A nanobody against Ramlibacter holo-[acyl-carrier-protein] synthase

The target is holo-[acyl-carrier-protein] synthase from Ramlibacter, the enzyme that attaches a phosphopantetheine arm to acyl carrier protein. The site is mostly helical and mixes aromatic, aliphatic and charged side chains.

Target sequence: MWATLPAVVGLGIDLVHIPRIEESLRAFGDAFATRLFTEREQADARAVPGREAEGFALRFAVKEATIKALSLSDDGVNWREMEVVAGTGGACRLVLHGVARDKARELGVARALVCWSHEGAYAMATVAAVSDTVGSGR

Starting nanobody: EVQLVESGGGLVQAGESLRLSCAASGSIPKPHYMGWYRQPPGKQREGVAAIFIGGPTIYAESVKGRFAISKANAKNTVYLQMNSLRPEDTAVYYCKVSTRTGRYWGQGTQVTVSS

Modelled complex:
Amino acid sequence: MWATLPAVVGLGIDLVHIPRIEESLRAFGDAFATRLFTEREQADARAVPGREAEGFALRFAVKEATIKALSLSDDGVNWREMEVVAGTGGACRLVLHGVARDKARELGVARALVCWSHEGAYAMATVAAVSDTVGSGR
Amino acid sequence: EVQLVESGGGLVQAGESLRLSCAASGSIPKPHYMGWYRQPPGKQREGVAAIFIGGPTIYAESVKGRFAISKANAKNTVYLQMNSLRPEDTAVYYCKVSTRTGRYWGQGTQVTVSS
């Protein structure tokens, strides 16, 4: 073979209706926010006044997409362990902690690539789990 | 049209338990959210517990450790187990189910906790 390319070993997408996140924030307040999001994620989601529900919905979509990309079970994953970190230029990255990180390592995932967007009442995210080497089970 | 029907409410003494059930009269395609809300006398409706499908359960701080939400997929039913009940848990309890295209509410069931 003339080149070794990283392989996508998992892929997830999720679409989130922003008003549902807004309703959850209204109904449960900090219980919703602290159960699913780290302190950094909450601060970042609230950084633009008046668009907090959108910020939370985008991060919610990333976490859902991550669960799909890594085939995580509801029982085995603390959602705060799939931490979304805002970057420059509207980019974001995914930092895995604890059990989520251990599971990714077992699957041979070297990094996760994240893309997100919103339009109208919807937030969407995709997550690609990428290995170090082609054909590695690690 | 799908209707949600709550049952299991009633009058109990403080410290006792109740289990609320919420059953759909028809098929609800691919629910994303199932939750319990309550409206105490003279107060606004507040969230109690929720399941985000594919995600965690969430509880209001006032009920955490005492209440447990669960679902029975085969029966299309969501439950609220309420332990160590207090007089301040007195309220009308409503279930809610949301899908991508719709929201469904029950008519409510009364829970009254005497001291």

All structures and outcomes here come from computation, not measurement. Residues are numbered sequentially along each chain, without an antibody scheme.

At the start, the binder's CDR2 residues Ala50, Phe52, Pro56 and Ile58 cover a patch that includes target Phe28, Phe32, Leu36, Phe60 and Trp79. In CDR3, binder Lys96 forms a salt bridge with target Glu23.

Step 1 is R103Y, at a CDR3 arginine that only grazes target His17, Pro19 and Glu23. The change is predicted to be tolerated, with no real gain, and is not kept. The tyrosine lies against target Arg20 and hydrogen-bonds to its backbone, while binder Tyr37 gains a hydrogen bond to target Glu23. Extra contacts need not improve a design.

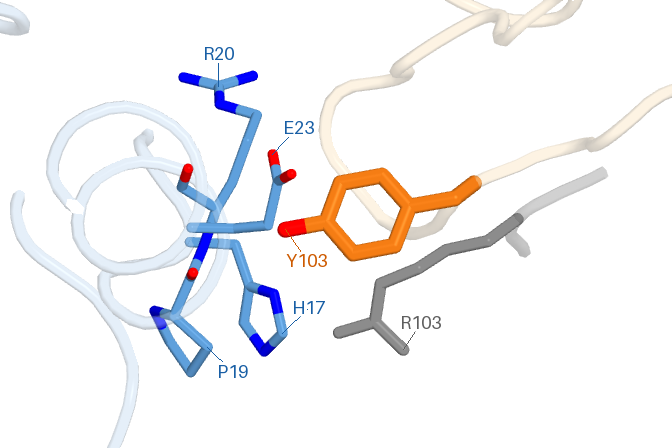
R103Y, with the old side chain in gray, the new one in orange, and target His17, Pro19, Arg20 and Glu23 in blue. In every panel, a dashed line is a polar contact in that particular model; a bond that most other predictions lack is treated as absent in the text.

Step 2, G102F, replaces a CDR3 glycine that has no lasting contact with the target. Predicted affinity is about the same, and the starting design stays. The phenylalanine finds no steady partner either, which probably explains the small effect.

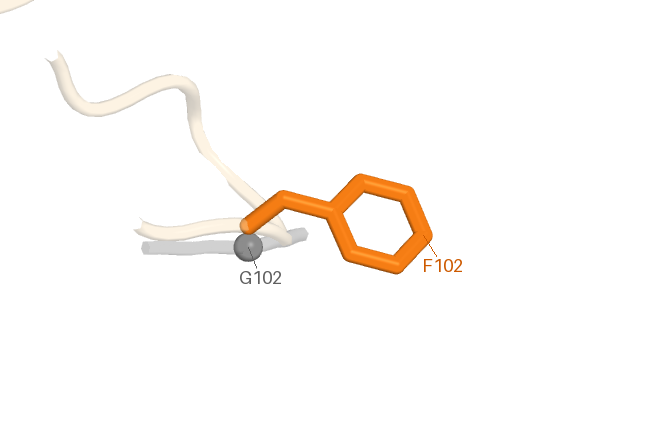
G102F, with no target residue near enough to draw.

Step 3 combines R100G and G102V in CDR3, where neither old residue steadily touches the target. The pair is favored by the calculation and becomes the best design so far. Gly100 brushes target Leu15 and His17, and Val102 makes no steady contact. Elsewhere, binder Ile53 gains packing and a backbone hydrogen bond with target Trp79, while a few other contacts lapse. The binder may sit slightly differently, but neither change can be credited alone.

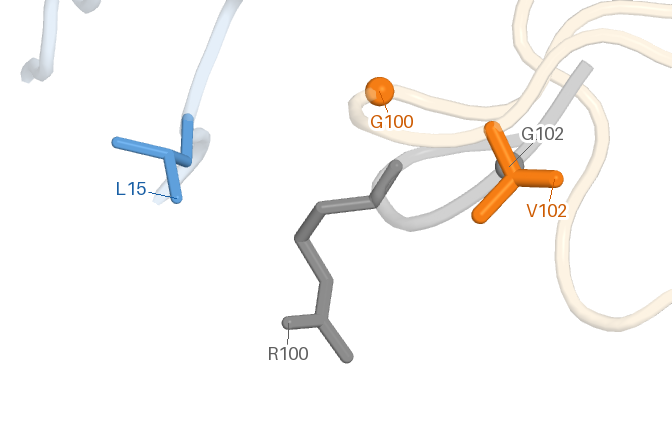
R100G and G102V near target Leu15, with the old binder laid onto the new pose.

Step 4 is I53R in CDR2. The isoleucine rests against target Glu64, Ile67, Ser73 and Trp79, with a backbone hydrogen bond to the last. Predicted affinity is higher, and the change is carried forward. Arginine keeps that bond and the packing on Glu64 and Ile67, and adds a salt bridge to Glu64. Its long stem and charged tip seem to suit a spot where an acid borders hydrophobic surface.

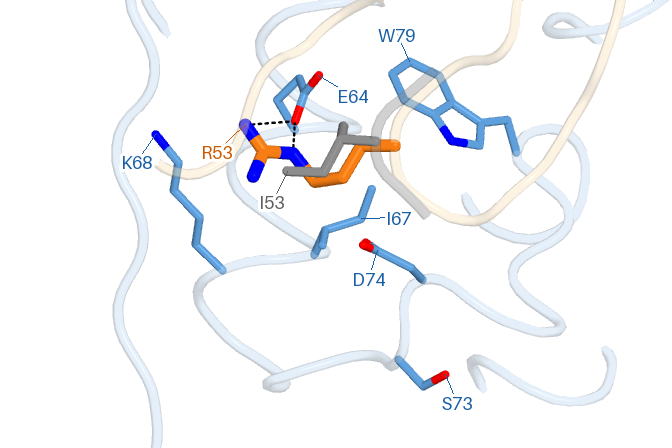
I53R among target Glu64, Ile67, Lys68, Ser73, Asp74 and Trp79.

Step 5 pairs F52Y in CDR2 with S98A in CDR3. The phenylalanine sits against target Phe32, Leu36 and Phe60, and the serine just reaches target Arg20. The variant is expected to be a much weaker binder and is dropped. Tyr52 hydrogen-bonds to target Ser24 but leaves Leu36, and Ala98 has no steady contact. Hydrogen bonds from binder His32 to target Asp14 and from binder Gly100 to target His17 disappear. A hydroxyl may fit this hydrophobic patch poorly, though S98A could share the blame.

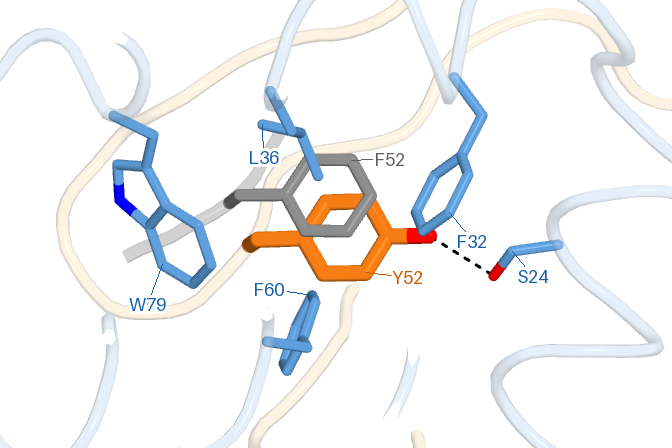
F52Y with target Ser24, Phe32, Leu36, Phe60 and Trp79.

In step 6, T99K alters a CDR3 threonine in faint contact with target Arg20. The calculation strongly disfavors it, so threonine stays. The lysine has no steady partner, binder His32 loses its bond to target Asp14, and binder Arg53 loses its packing on target Glu64 and Ile67. A long cation near Arg20 may disturb the neighboring loops.

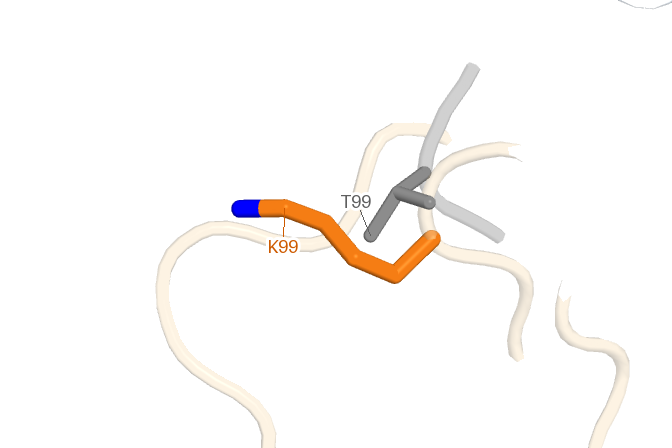
T99K, with no target residue within drawing range.

Step 7 makes R53V in CDR2 and K96R in CDR3. Binder Arg53 pairs with target Glu64 and leans on Ile67, while binder Lys96 pairs with target Glu23. By the model, this variant is less likely to bind, and it is set aside. Arg96 preserves its salt bridge. Val53 retains target Ile67 and the backbone bond to Trp79 but gives up Glu64, the likelier cause of the decline.

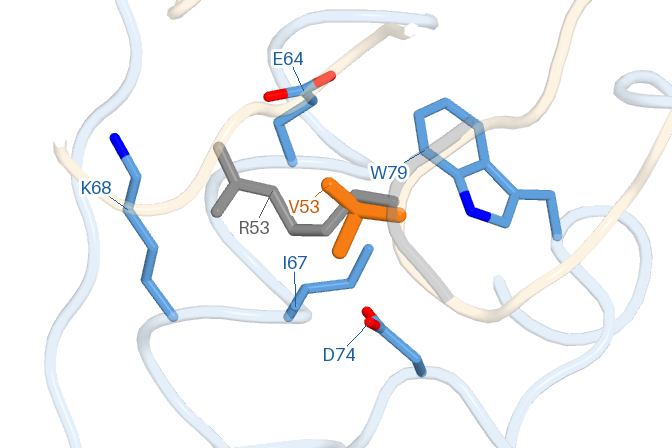
R53V beside target Glu64, Ile67, Lys68, Asp74 and Trp79.

Step 8 brings together P56G in CDR2 and G100T in CDR3. The proline lies on target Leu36 and Trp79, and the glycine shares a backbone-to-backbone hydrogen bond with target His17. The pair is predicted to be very damaging and is not kept. Gly56 only skims target Val77 and Trp79, and Thr100 loses the bond, barely reaching target Leu15 and His17. Proline's packing, glycine's backbone freedom or both may matter.

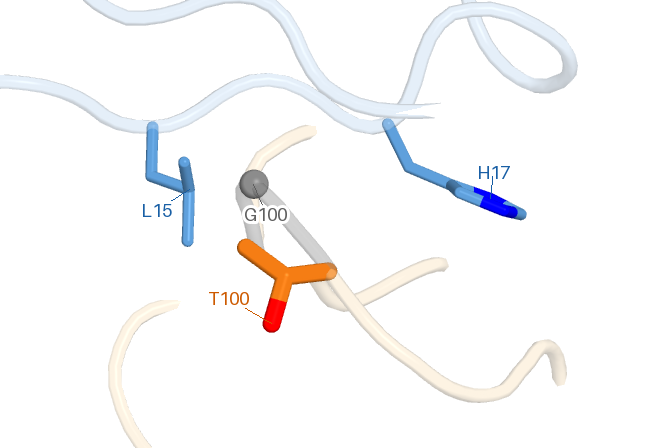
G100T next to target Leu15 and His17.

Step 9, F52D, exchanges the CDR2 ring that contacts target Phe32, Leu36 and Phe60 for an acid. Predicted affinity is far lower, and phenylalanine stays. The aspartate forms a salt bridge with target Arg20 but keeps only Phe60 of the three old partners. The new ion pair apparently cannot repay the lost packing and the cost of placing a charge on hydrophobic surface.

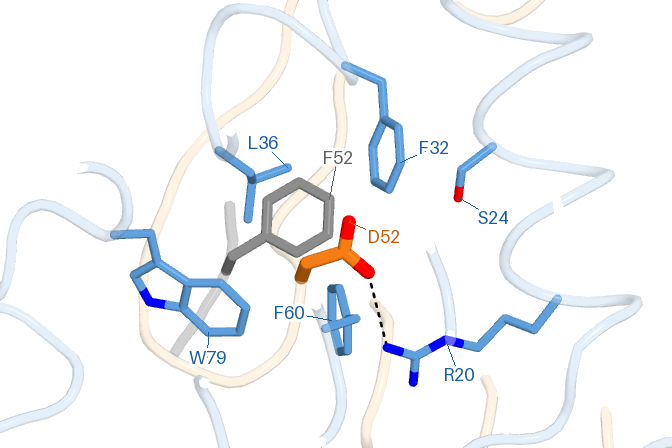
F52D with target Arg20, Ser24, Phe32, Leu36, Phe60 and Trp79.

Step 10 is R53K, at the CDR2 arginine that engages target Glu64, Ile67 and Trp79. A much weaker binder is expected, and the change is discarded. Lysine makes only glancing contact with target Glu64, Lys68 and Asp74, without the salt bridge or backbone bond. Positive charge alone seems insufficient, perhaps because lysine lacks arginine's reach and broad hydrogen-bonding tip.

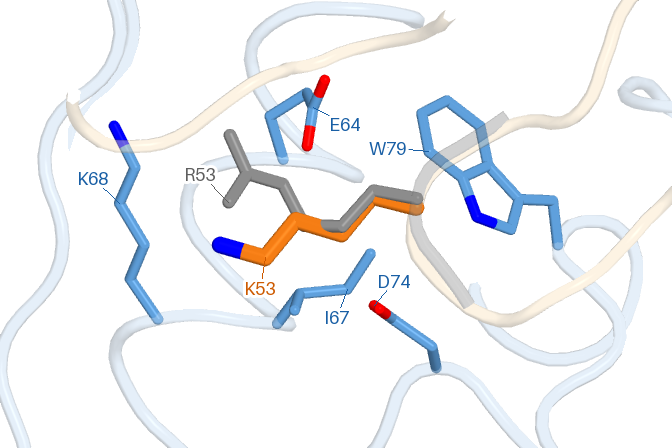
R53K near target Glu64, Ile67, Lys68, Asp74 and Trp79.

Step 11 makes H32W in CDR1, where the histidine hydrogen-bonds to target Asp14 and touches Phe60 and Glu64. It is heavily disfavored by the calculation, so histidine remains. The tryptophan contacts target Val16, Arg20, Ile21 and Phe60 and hydrogen-bonds to Ser24, but the pose shifts. Binder Phe52 loses target Leu36, and binder Arg53 loses target Ile67 and Trp79. The large ring probably makes room for itself at the expense of CDR2.

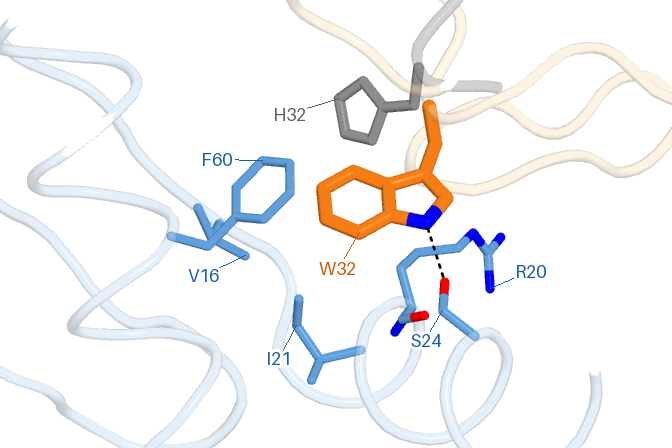
H32W with target Val16, Arg20, Ile21, Ser24 and Phe60, the old binder laid onto the new pose.

Step 12 is G54F, at a CDR2 glycine whose backbone hydrogen-bonds to that of target Val77. The change is predicted to be advantageous and joins the best design so far. The ring spreads over target Glu64, Ile67, Lys68, Ser73 and Trp79, and binder Arg53 gains a salt bridge with target Asp14. Binder His32 releases Asp14 and Glu64, and binder Phe52 leaves target Leu36, but the newly covered surface likely outweighs these losses.

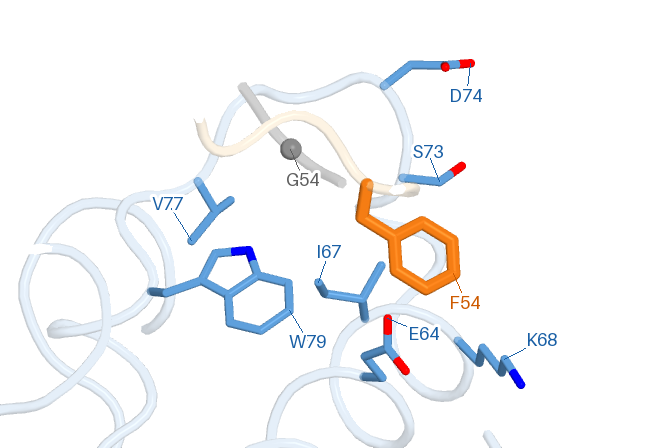
G54F among target Glu64, Ile67, Lys68, Ser73, Val77 and Trp79.

In step 13, H32F replaces the CDR1 histidine, which now rests on target Arg20. Predicted affinity hardly moves, and the change is not adopted. The new ring keeps Arg20 and adds target Phe60. Binder Gly100 gains backbone hydrogen bonds to target His17 and Arg20, but binder Arg103 comes close to the like-charged Arg20, possibly offsetting the gains.

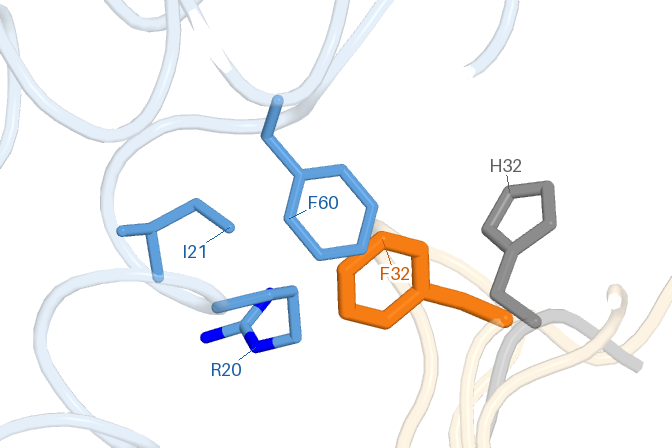
H32F beside target Arg20, Ile21 and Phe60.

Step 14, I58Y, alters the CDR2 isoleucine nestled against target Phe28, Phe32 and Arg35. The model finds the variant far less likely to bind, and isoleucine stays. The complex cannot be placed reliably, so the new contacts are unknown. Tyrosine may simply be too large for this space.

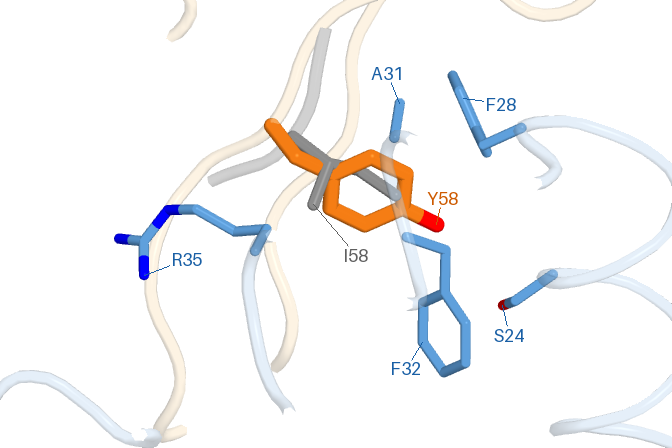
I58Y laid onto the earlier design's pose, with target Ser24, Phe28, Ala31, Phe32 and Arg35.

Step 15 introduces F54D and P56D in CDR2. The phenylalanine covers the surface around target Ile67 and Trp79, and the proline touches target Leu36 and Trp79. Together the changes are predicted to be severely damaging, and neither is kept. No dependable pose emerges. Two acids would plausibly fit poorly on hydrophobic surface near target Glu64, but their effects cannot be separated.

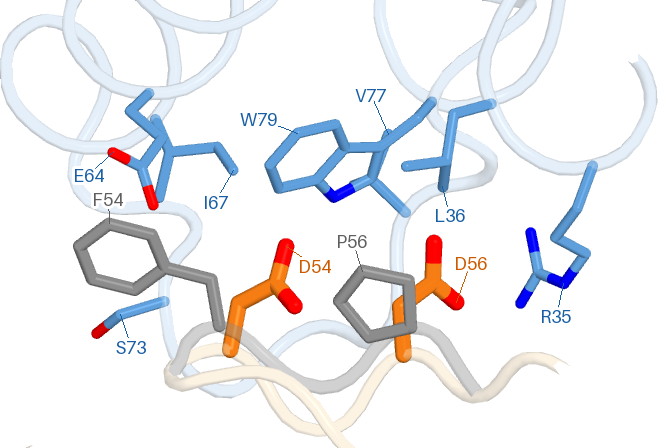
F54D and P56D laid onto the earlier design's pose, with target Arg35, Leu36, Glu64, Ile67 and Trp79.

Step 16 couples H32Y in CDR1 with F52H in CDR2. The old histidine touches target Arg20, and the old phenylalanine touches target Phe32 and Phe60. Predicted affinity is much lower, and the pair is dropped. Binder Tyr32 reaches target Arg20, Phe60 and Glu64, while His52 holds only Phe60. Since the similar H32F is tolerated, the smaller, more polar ring at 52 is the likelier cause, though the tyrosine may contribute.

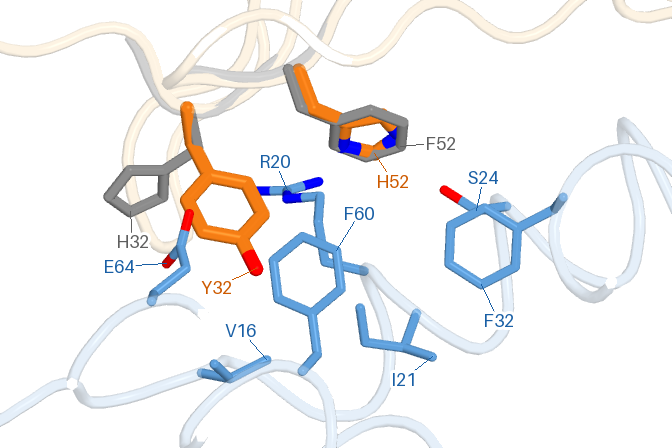
H32Y and F52H with target Arg20, Ser24, Phe32, Phe60 and Glu64.

Step 17 makes F52Q and F54V in CDR2. The first ring lies on target Phe32 and Phe60, the second on target Glu64, Ile67, Lys68, Ser73 and Trp79. This is expected to be a far weaker binder and is not carried forward. Gln52 hydrogen-bonds to target Arg20 but loses Phe32, Val54 reaches only Ile67, and binder Arg53 loses both salt bridges. The flanking rings may help position that arginine as well as supply their own packing.

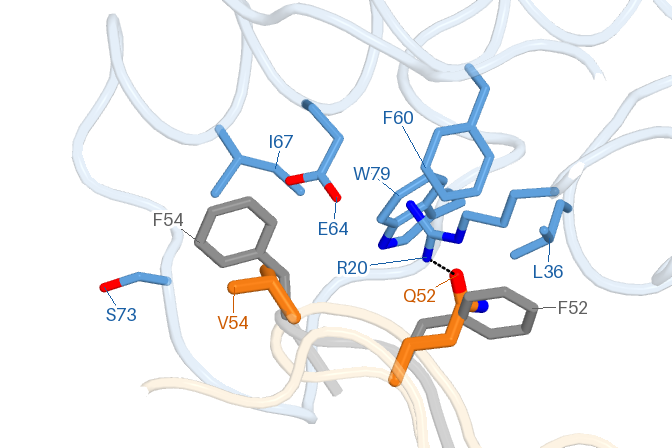
F52Q and F54V with target Arg20, Leu36, Phe60, Glu64, Ile67 and Trp79.

The best design overall is the one from step 12, carrying I53R, G54F, R100G and G102V. Its predicted affinity is far higher than that of the start, and its interface is modelled with confidence.

Final sequence: EVQLVESGGGLVQAGESLRLSCAASGSIPKPHYMGWYRQPPGKQREGVAAIFRFGPTIYAESVKGRFAISKANAKNTVYLQMNSLRPEDTAVYYCKVSTGTVRYWGQGTQVTVSS

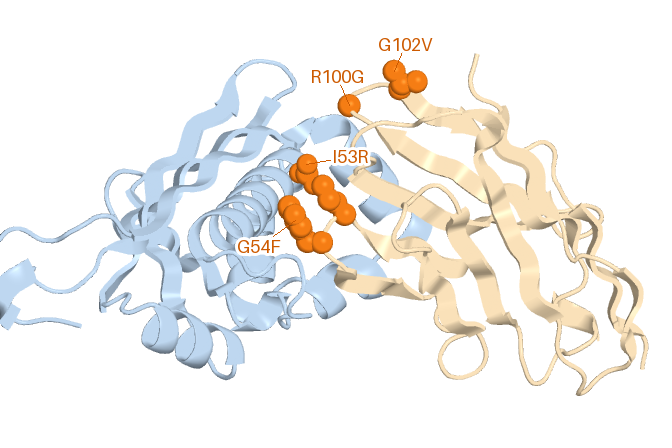
The whole final complex, with the target in pale blue, the binder in pale orange and the side chains that differ from the start as orange spheres.

Against this target, the predictions favor an interface carried by a largely hydrophobic CDR2. Binder Phe52 supplies a nonpolar ring for target Phe32 and Phe60, and binder Phe54 another for the surface around target Ile67 and Trp79. Compact side chains complete the patch, with binder Pro56 on target Leu36 and Trp79, and binder Ile58 on target Phe28, Phe32 and Arg35. At binder position 53 the preference is for arginine, which bridges target Asp14 and Glu64 despite the nearby Lys68. In CDR3, binder Lys96 and Arg103 pair with target Glu23, and binder Gly100 and Val102 are favored as a pair.

The predictions argue against polar or acidic replacements in the hydrophobic part of CDR2, lysine at binder position 53 or 99, and bulk such as tryptophan at 32 or tyrosine at 58. They favor added contacts that leave the CDR2 packing largely intact over new hydrogen bonds or salt bridges gained at its expense.